Q: What surface of the target does this binder cover?

A: The target is a DUF3806 domain-containing protein, and the 66-residue helical minibinder lies across two helical stretches and an adjoining bit of loop. The patch mixes leucines with polar and charged side chains, many of them acidic.

Q: The target sequence is: MHLPFLGPRHEKNGDARPPADPETVAALLSECELLRSQAARAGVRLDDTPASLEALDQMAPRWRDDPETLPGLGHDAGLYLGTVVVRTVPGAAWQLGPGGEPVVRLASGRAVEVVPAGQEWAASGVPELSQLYAEIAES

The starting binder is: SSLWEIQKRVFRFALRKYPSREEGVEIFWEIAGNPEFSRRVREAGRRLGDEEFEEFLEEIVEELRQ

Modelled complex:
């Protein structure tokens, strides 16, 4: 069964692109700063752990009452999921896809489409970020 | 610009203007927590480019000090 937002294992003709350079990684990390501050305001510390993804999932319903924020919120939450994956899943690294989109490449060769994942999470709450992380970590 | 993106521009401004992250975060929330400043910021952010918006935010910060 294919999970949404998680590409196939080992793409021989897949994206052989190098990891994103340090300046790009720093820019991706900086995109999460408002989300961290919003979470902290509600008593949730986004500490780059899988547990913080569970906490973020539990906060999300309040934000869905404001549809003007959802695309940006989802974008940043997707990058936060990617941050947690890169820091905690061995061999995971940032890459830019063919269109310049941020992607997390797993040791298996699978690509995680973190921005679409975060945007779907913001819009509907499903799949939860913590559930996506669990599937990514098992892949 | 979406409201989230306008808020990100305010947040970056606040972190740049204040050398302490804690001060920058506090100023951001003082703006965001004031309904009148929030409304003005949203309207300005939809209309102004980055340089003009930063000048506008400087005025908001001066008003906060009063």
């Amino acid at each position: 069964m294919h999970l949404p937002f998680l590409g196939p294992r080992h793409e021989k003709n897949g994206d052989a692109r190098p990891p994103a350079d340090p300046e790009t990684v720093a820019a991706l990390l900086s995109e999460c700063e408002l989300l961290r501050s919003q979470a902290a305001r509600a008593g949730v510390r986004l500490d780059d752990t899988p547990a913080s993804l569970e906490a973020l999932d539990q906060m999300a319903p309040r934000w869905r009452d404001d549809p003007e924020t959802l695309p940006g919120l989802g974008h940043d939450a997707g990058l936060y999921l990617g941050t947690v994956v890169v820091r905690t899943v061995p061999g995971a690294a940032w890459q830019l896809g063919p269109g310049g989109e941020p992607v997390v490449r797993l040791a298996s060769g699978r690509a995680v489409e973190v921005v679409p994942a975060g945007q779907e999470w913001a819009a509907s709450g499903v799949p939860e970020l913590s559930q996506l992380y669990a599937e990514i970590a098992e892949s | 610009s979406s409201l989230w993106e306008i808020q990100k521009r305010v947040f970056r401004f606040a972190l740049r203007k204040y050398p302490s992250r804690e001060e920058g975060v506090e100023i951001f929330w003082e703006i965001a927590g004031n309904p009148e400043f929030s409304r003005r910021v949203r309207e300005a952010g939809r209309r102004l480019g980055d340089e003009e918006f930063e000048e506008f935010l400087e005025e908001i910060v001066e008003e906060l000090r009063q």

How are its mutants judged?

A: Each is made from the working design, the best so far, and compared with it. Structures and outcomes alike are computed predictions, with no assay behind them.

Q: Characterise the effect of the binder edit R42K on binding.

A: Neutral: predicted binding is about unaltered. Binder Arg42, in helix 3, has no steady target contact here, and lysine only grazes target Glu68. The positive charge stays and little else changes, so the working design keeps arginine.

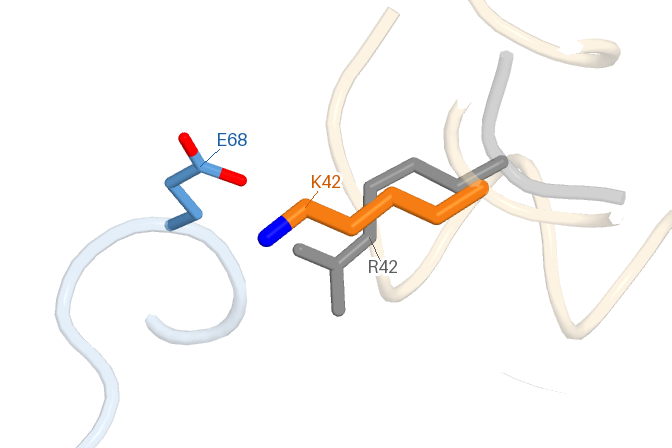
R42K is shown beside target Glu68, with the old side chain gray, the new one orange and the target's residues blue. Only one of the repeated predictions is pictured each time, with dashes for its possible hydrogen bonds; the text follows the consensus of the predictions, so the two can differ.

Q: What does W4H do to the interaction?

A: It loosens the modelled interaction. Binder Trp4, in helix 1, rests against target Leu34, Leu35, Gln38, Thr69, Gly72, Leu73 and Asp76, and hydrogen bonds to Asp76 and the Gly72 backbone. Histidine retains only the Gly72 packing and the Asp76 hydrogen bond, and binder Lys8 also loses its packing against target Leu34 and Asp76. The smaller, more polar ring probably cannot fill this leucine-lined space. Trp4 stays.

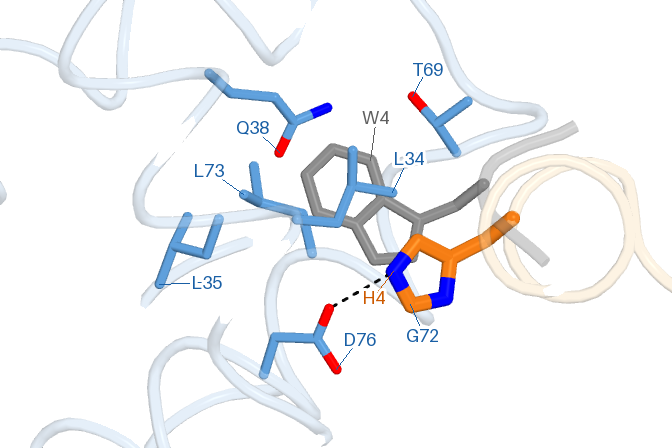
W4H is shown among target Leu34, Leu35, Gln38, Thr69, Gly72, Leu73 and Asp76.

Q: Is S38A an upgrade?

A: No, more of a sidegrade in the prediction. Neither serine nor alanine at this position in binder helix 3 makes lasting contact with the target, so removing the hydroxyl costs no interface bond. The edit is set aside.

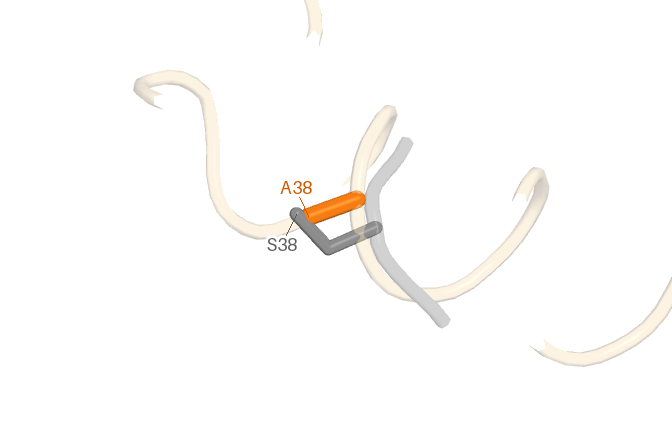
S38A is shown with no target residue near enough to draw.

Q: Does L3I with R42V give better affinity than the working design has?

A: No, predicted affinity is about equal. Binder Leu3, in helix 1, lies against target Glu68 and Thr69, while isoleucine reaches only Glu68. Binder position 42 has no steady partner as arginine or valine. The lost Thr69 contact seems to matter little in this pairing, and neither edit is kept.

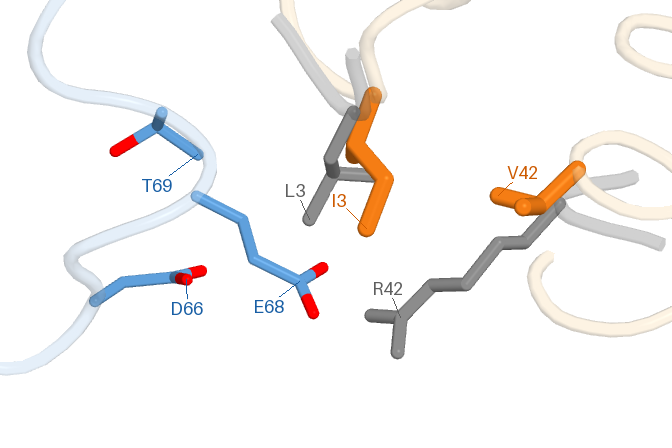
L3I and R42V are shown with target Asp66, Glu68 and Thr69.

Q: Is the mutant with Y18L and G33D a gain or a loss?

A: A predicted gain. Binder Gly33, in helix 2, has no steady target contact, but aspartate there forms a salt bridge with target Arg41. Binder position 18, in a loop, stays off the interface as tyrosine or leucine. The new charge pair is the likelier explanation, although neither edit is tested alone. Both enter the working design.

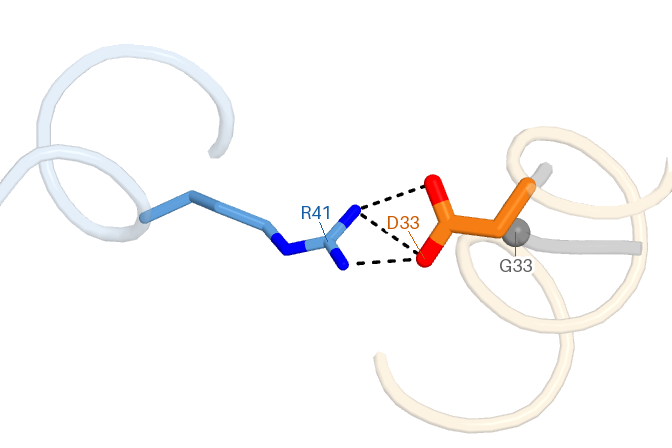
G33D is shown with target Arg41.

Q: How would you characterise Q7K together with F11K?

A: Unfavourable: predicted binding suffers. In binder helix 1, Gln7 only brushes target Leu34 and Gln38, and lysine there settles against Leu34. Binder Phe11 covers target Glu33, Leu34 and Ser37; its replacement keeps Glu33 and hydrogen bonds to Ser37 but leaves Leu34.

Elsewhere, binder Leu15 gains contact with target Glu33, binder Trp29 trades its hydrogen bond to target Ser37 for packing, and binder Leu3 loses target Thr69. Removing the aromatic cover from a leucine may be the cost, but the edits cannot be separated. Both are dropped.

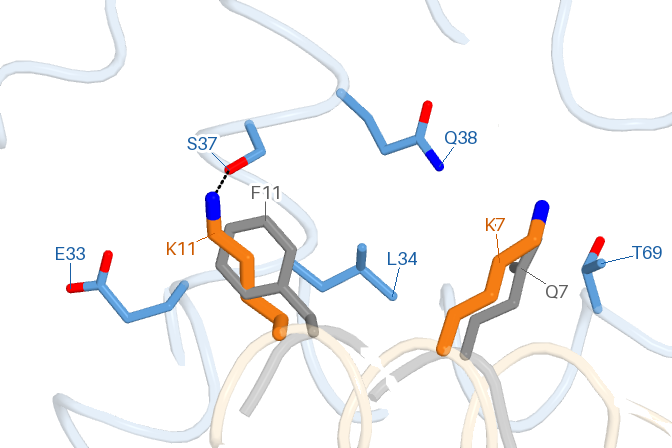
Q7K and F11K are shown with target Glu33, Leu34, Ser37, Gln38 and Thr69.

Q: Say what L3Q with F28Y does to the interaction.

A: The pair tightens the predicted interaction. Binder Leu3 touches only target Thr69 in the working design, whereas glutamine lies against Glu68 as well. In helix 2, binder Tyr28 meets target Leu34 just as phenylalanine does. A polar side chain at position 3 may better suit its polar neighbours, though either edit could be responsible. Both are carried forward.

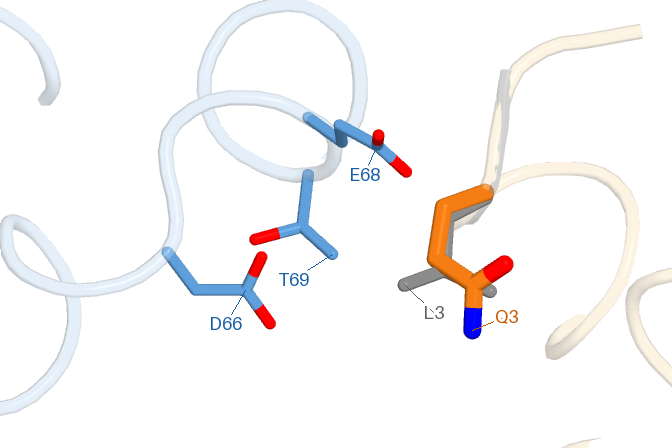
L3Q is shown with target Asp66, Glu68 and Thr69.

Q: Is K8Q with R21V an upgrade?

A: No, a large predicted downgrade. Binder Lys8, in helix 1, forms salt bridges with target Glu31 and Asp76. Glutamine still touches target Leu34 and hydrogen bonds to Asp76 and the Glu31 backbone, but carries no charge. In helix 2, binder Arg21 pairs with target Glu33, which valine does not reach. Binder Gln3 also loses target Thr69. Stripping positive charges from opposite an acidic surface probably explains the drop, and neither edit is kept.

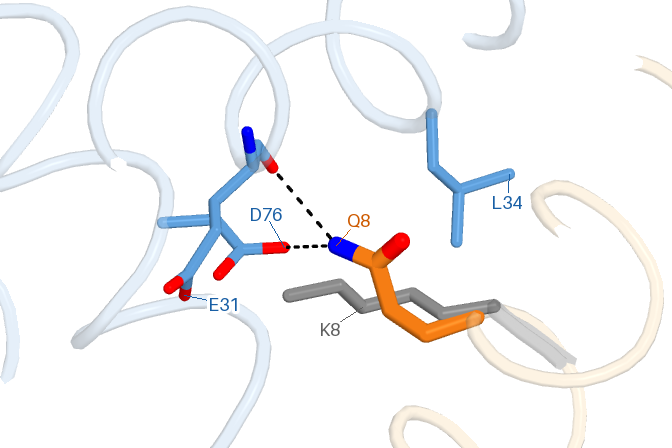
K8Q is shown with target Glu31, Leu34 and Asp76.

Q: Does W29T give better affinity?

A: No, the computed affinity is far poorer. Binder Trp29, in helix 2, hydrogen bonds to target Ser37 and lies against Gln38 and Arg41. Threonine merely skims Arg41, and binder Trp4 loses its hydrogen bond to the target Gly72 backbone. A short side chain apparently cannot replace the reach and broad face of the indole ring. Trp29 stays.

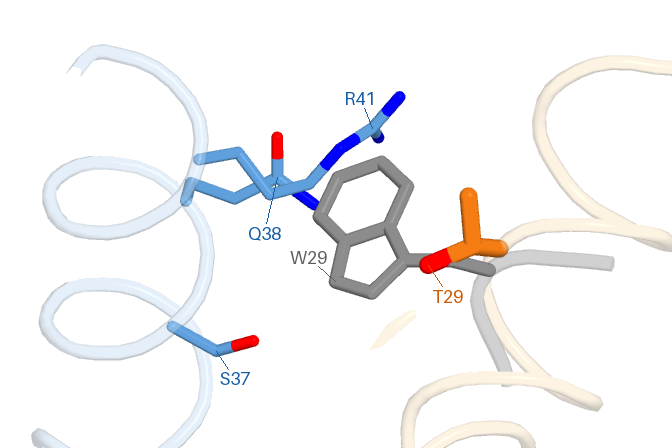
W29T is shown with target Ser37, Gln38 and Arg41.

Q: Is K8L with D33Q a gain or a loss?

A: A heavy predicted loss. The mutant cannot be placed reliably on the target, so its contacts are unknown. The edits remove the charges that pair binder Lys8 with target Glu31 and Asp76, and binder Asp33 with target Arg41. That plausibly undermines docking, though each edit's share is unclear. Both are discarded.

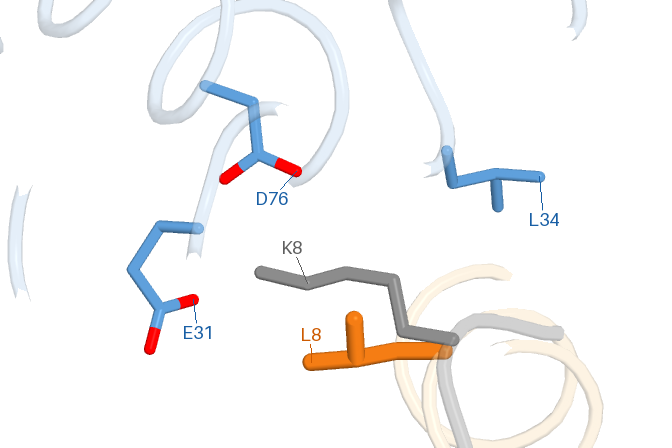
K8L is shown with target Glu31, Leu34 and Asp76, with the mutant laid onto the earlier design's pose.

Q: Characterise the effect of L64A.

A: Favourable: predicted binding improves. Binder position 64, in helix 4, has no steady target contact as leucine or alanine, so the contacts do not explain the result. Ala64 joins the working design.

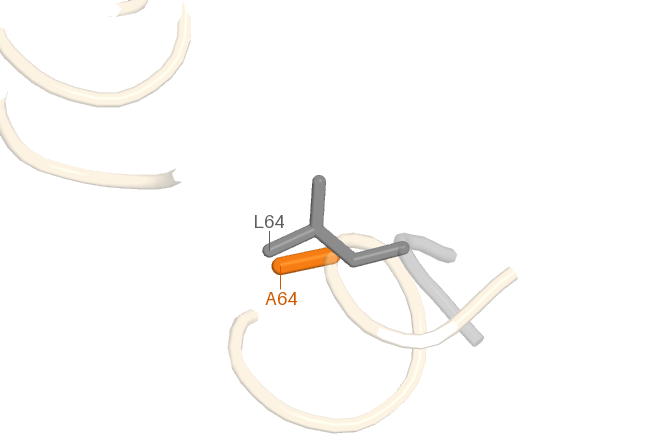
L64A is shown with no target residue close enough to draw.

Q: What does E36D do to the interaction?

A: Nothing notable; the modelled interaction holds. The edit shortens an acidic side chain in binder helix 3 while keeping its charge, and neither version engages the target. The working design keeps Glu36.

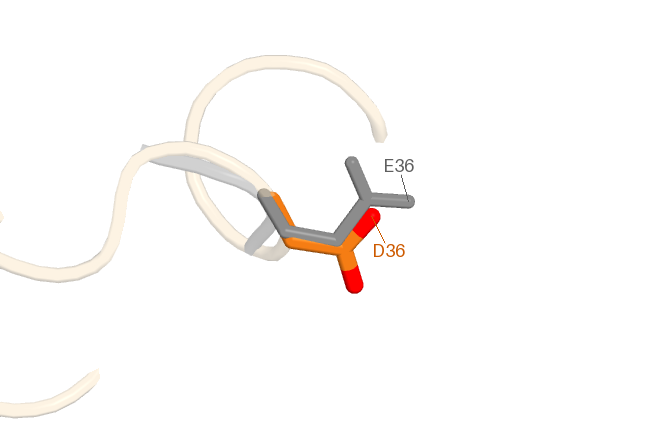
E36D is shown without target residues, as none lies close enough.

Q: Is E5F an upgrade?

A: No, the prediction is a steep downgrade. Binder Glu5, in helix 1, sits near target Glu31, so removing a like charge might look helpful. Yet with phenylalanine there is no dependable docking arrangement. A bulky hydrophobic ring may be ill suited to this polar spot, but the contacts do not establish a cause. Glu5 stays.

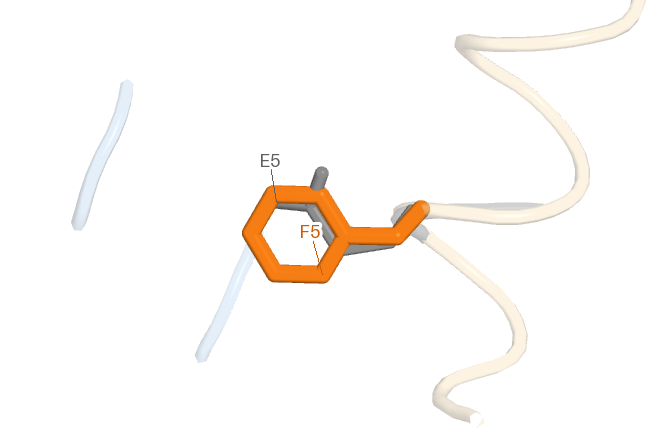
E5F is shown with the mutant laid onto the earlier design's pose and no target residue near enough to draw.

Q: Does R21Y with D33L give better affinity?

A: No, much poorer affinity is predicted. These helix 2 edits remove the charges behind the salt bridges from binder Arg21 to target Glu33 and from binder Asp33 to target Arg41. The mutant's placement is too uncertain to describe new contacts. Those charge pairs may together help position the helix, and neither edit is adopted.

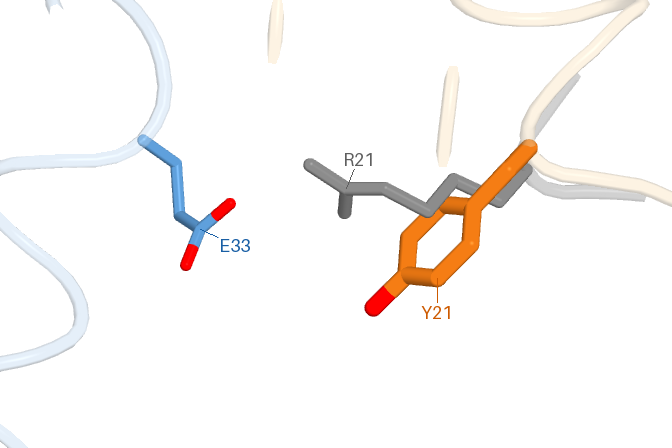
R21Y is shown with target Glu33, with the mutant laid onto the earlier design's pose.

Q: Is F11L with R21L a gain or a loss?

A: A loss, as modelled. Binder Leu11 keeps phenylalanine's contacts with target Glu33 and Leu34 but not Ser37, and binder Leu21 gives up the salt bridge to target Glu33 without finding another partner. Reduced packing, lost charge or both could account for it. The working design is unchanged.

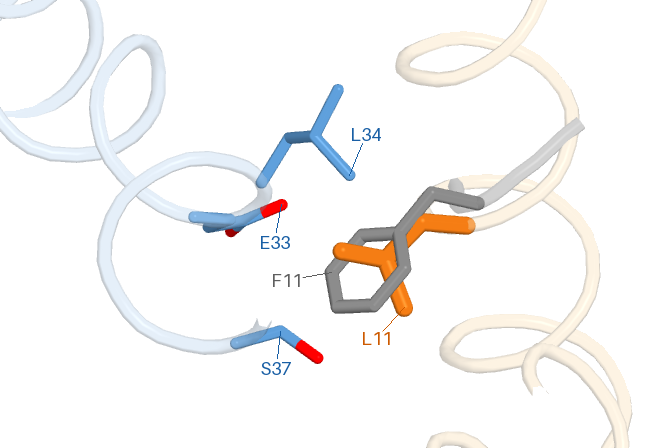
F11L is shown with target Glu33, Leu34 and Ser37.

Q: Characterise W4L combined with W29S.

A: Strongly unfavourable: predicted binding suffers badly. Binder Trp4 sits among target Leu34, Leu35 and Leu73 and hydrogen bonds to Asp76, while binder Trp29 spans target Ser37, Gln38 and Arg41. With both rings gone, no trustworthy pose emerges. The smaller replacements probably offer too little surface, in line with the single edits at these positions. Both tryptophans stay.

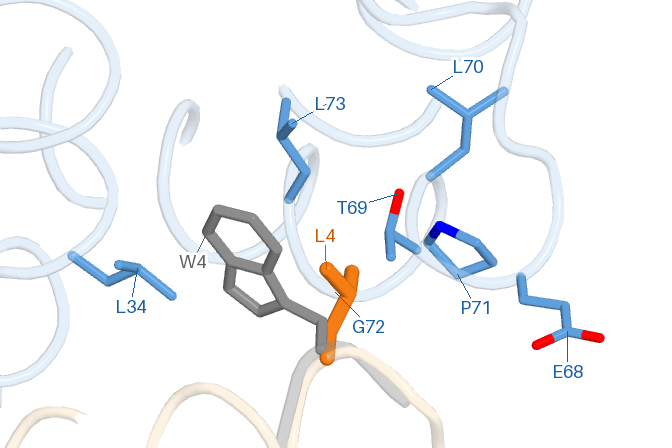
W4L is shown with target Leu34 and Glu68 through Leu73, with the mutant laid onto the earlier design's pose.

Q: Say what R21L with D33E does to the interaction.

A: It greatly loosens the predicted interaction, and the binder shifts on the target. Binder Leu21 loses arginine's salt bridge to target Glu33. The binder's new Glu33 pairs with target Arg17, whereas aspartate pairs with Arg41. Keeping a negative charge there seems insufficient to hold the pose when binder Arg21 is also lost, though the longer acid is not tested alone. Neither edit is kept.

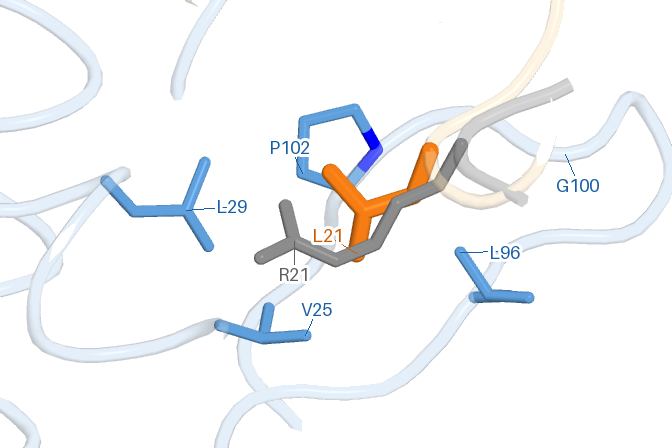
R21L is shown with target Val25, Leu29, Leu96, Gly100 and Pro102, with the old binder laid onto the new pose.

Q: Which design comes out best overall?

A: The one carrying L3Q, Y18L, F28Y, G33D and L64A. Its predicted binding is far better than the starting binder's, and its interface is modelled with confidence.

Its sequence is: SSQWEIQKRVFRFALRKLPSREEGVEIYWEIADNPEFSRRVREAGRRLGDEEFEEFLEEIVEEARQ

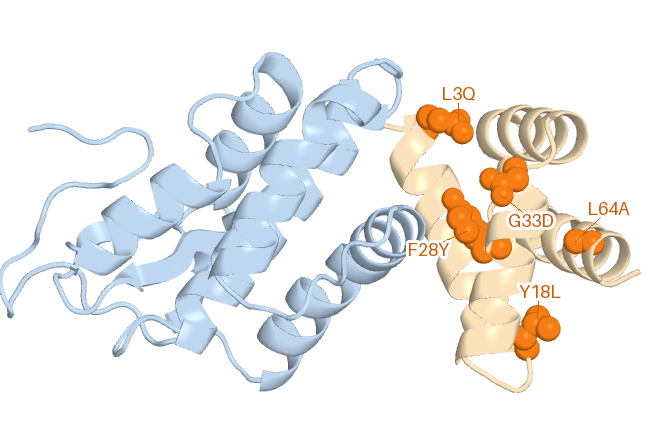
The whole final complex is shown with the target pale blue, the binder pale orange and the side chains that differ from the start as orange spheres.

Q: What does this target want from a binder?

A: The predictions favour an aromatic core around target Leu34 and its neighbours. Single edits support tryptophan at binder positions 4 and 29, where it offers both broad packing and a hydrogen bond. Binder Phe11 and Tyr28 also cover Leu34, though their evidence comes from paired edits.

Around that core, the predictions favour complementary charges: binder Lys8 facing target Glu31 and Asp76, binder Arg21 facing target Glu33, and binder Asp33 facing target Arg41, again judged from paired edits. Binder Arg12 also pairs with target Glu31, and binder Arg42 and Arg46 with target Glu68, although Arg12 and Arg46 are untested and Arg42 is replaceable in the starting design. Polar Gln3 on the binder appears to suit the rim at target Glu68 and Thr69, and binder Ala64 is favoured for no visible interface reason.

The predictions argue against shrinking the binder's tryptophans, trading its charges at positions 8, 21 and 33 for neutral side chains, or placing phenylalanine at position 5.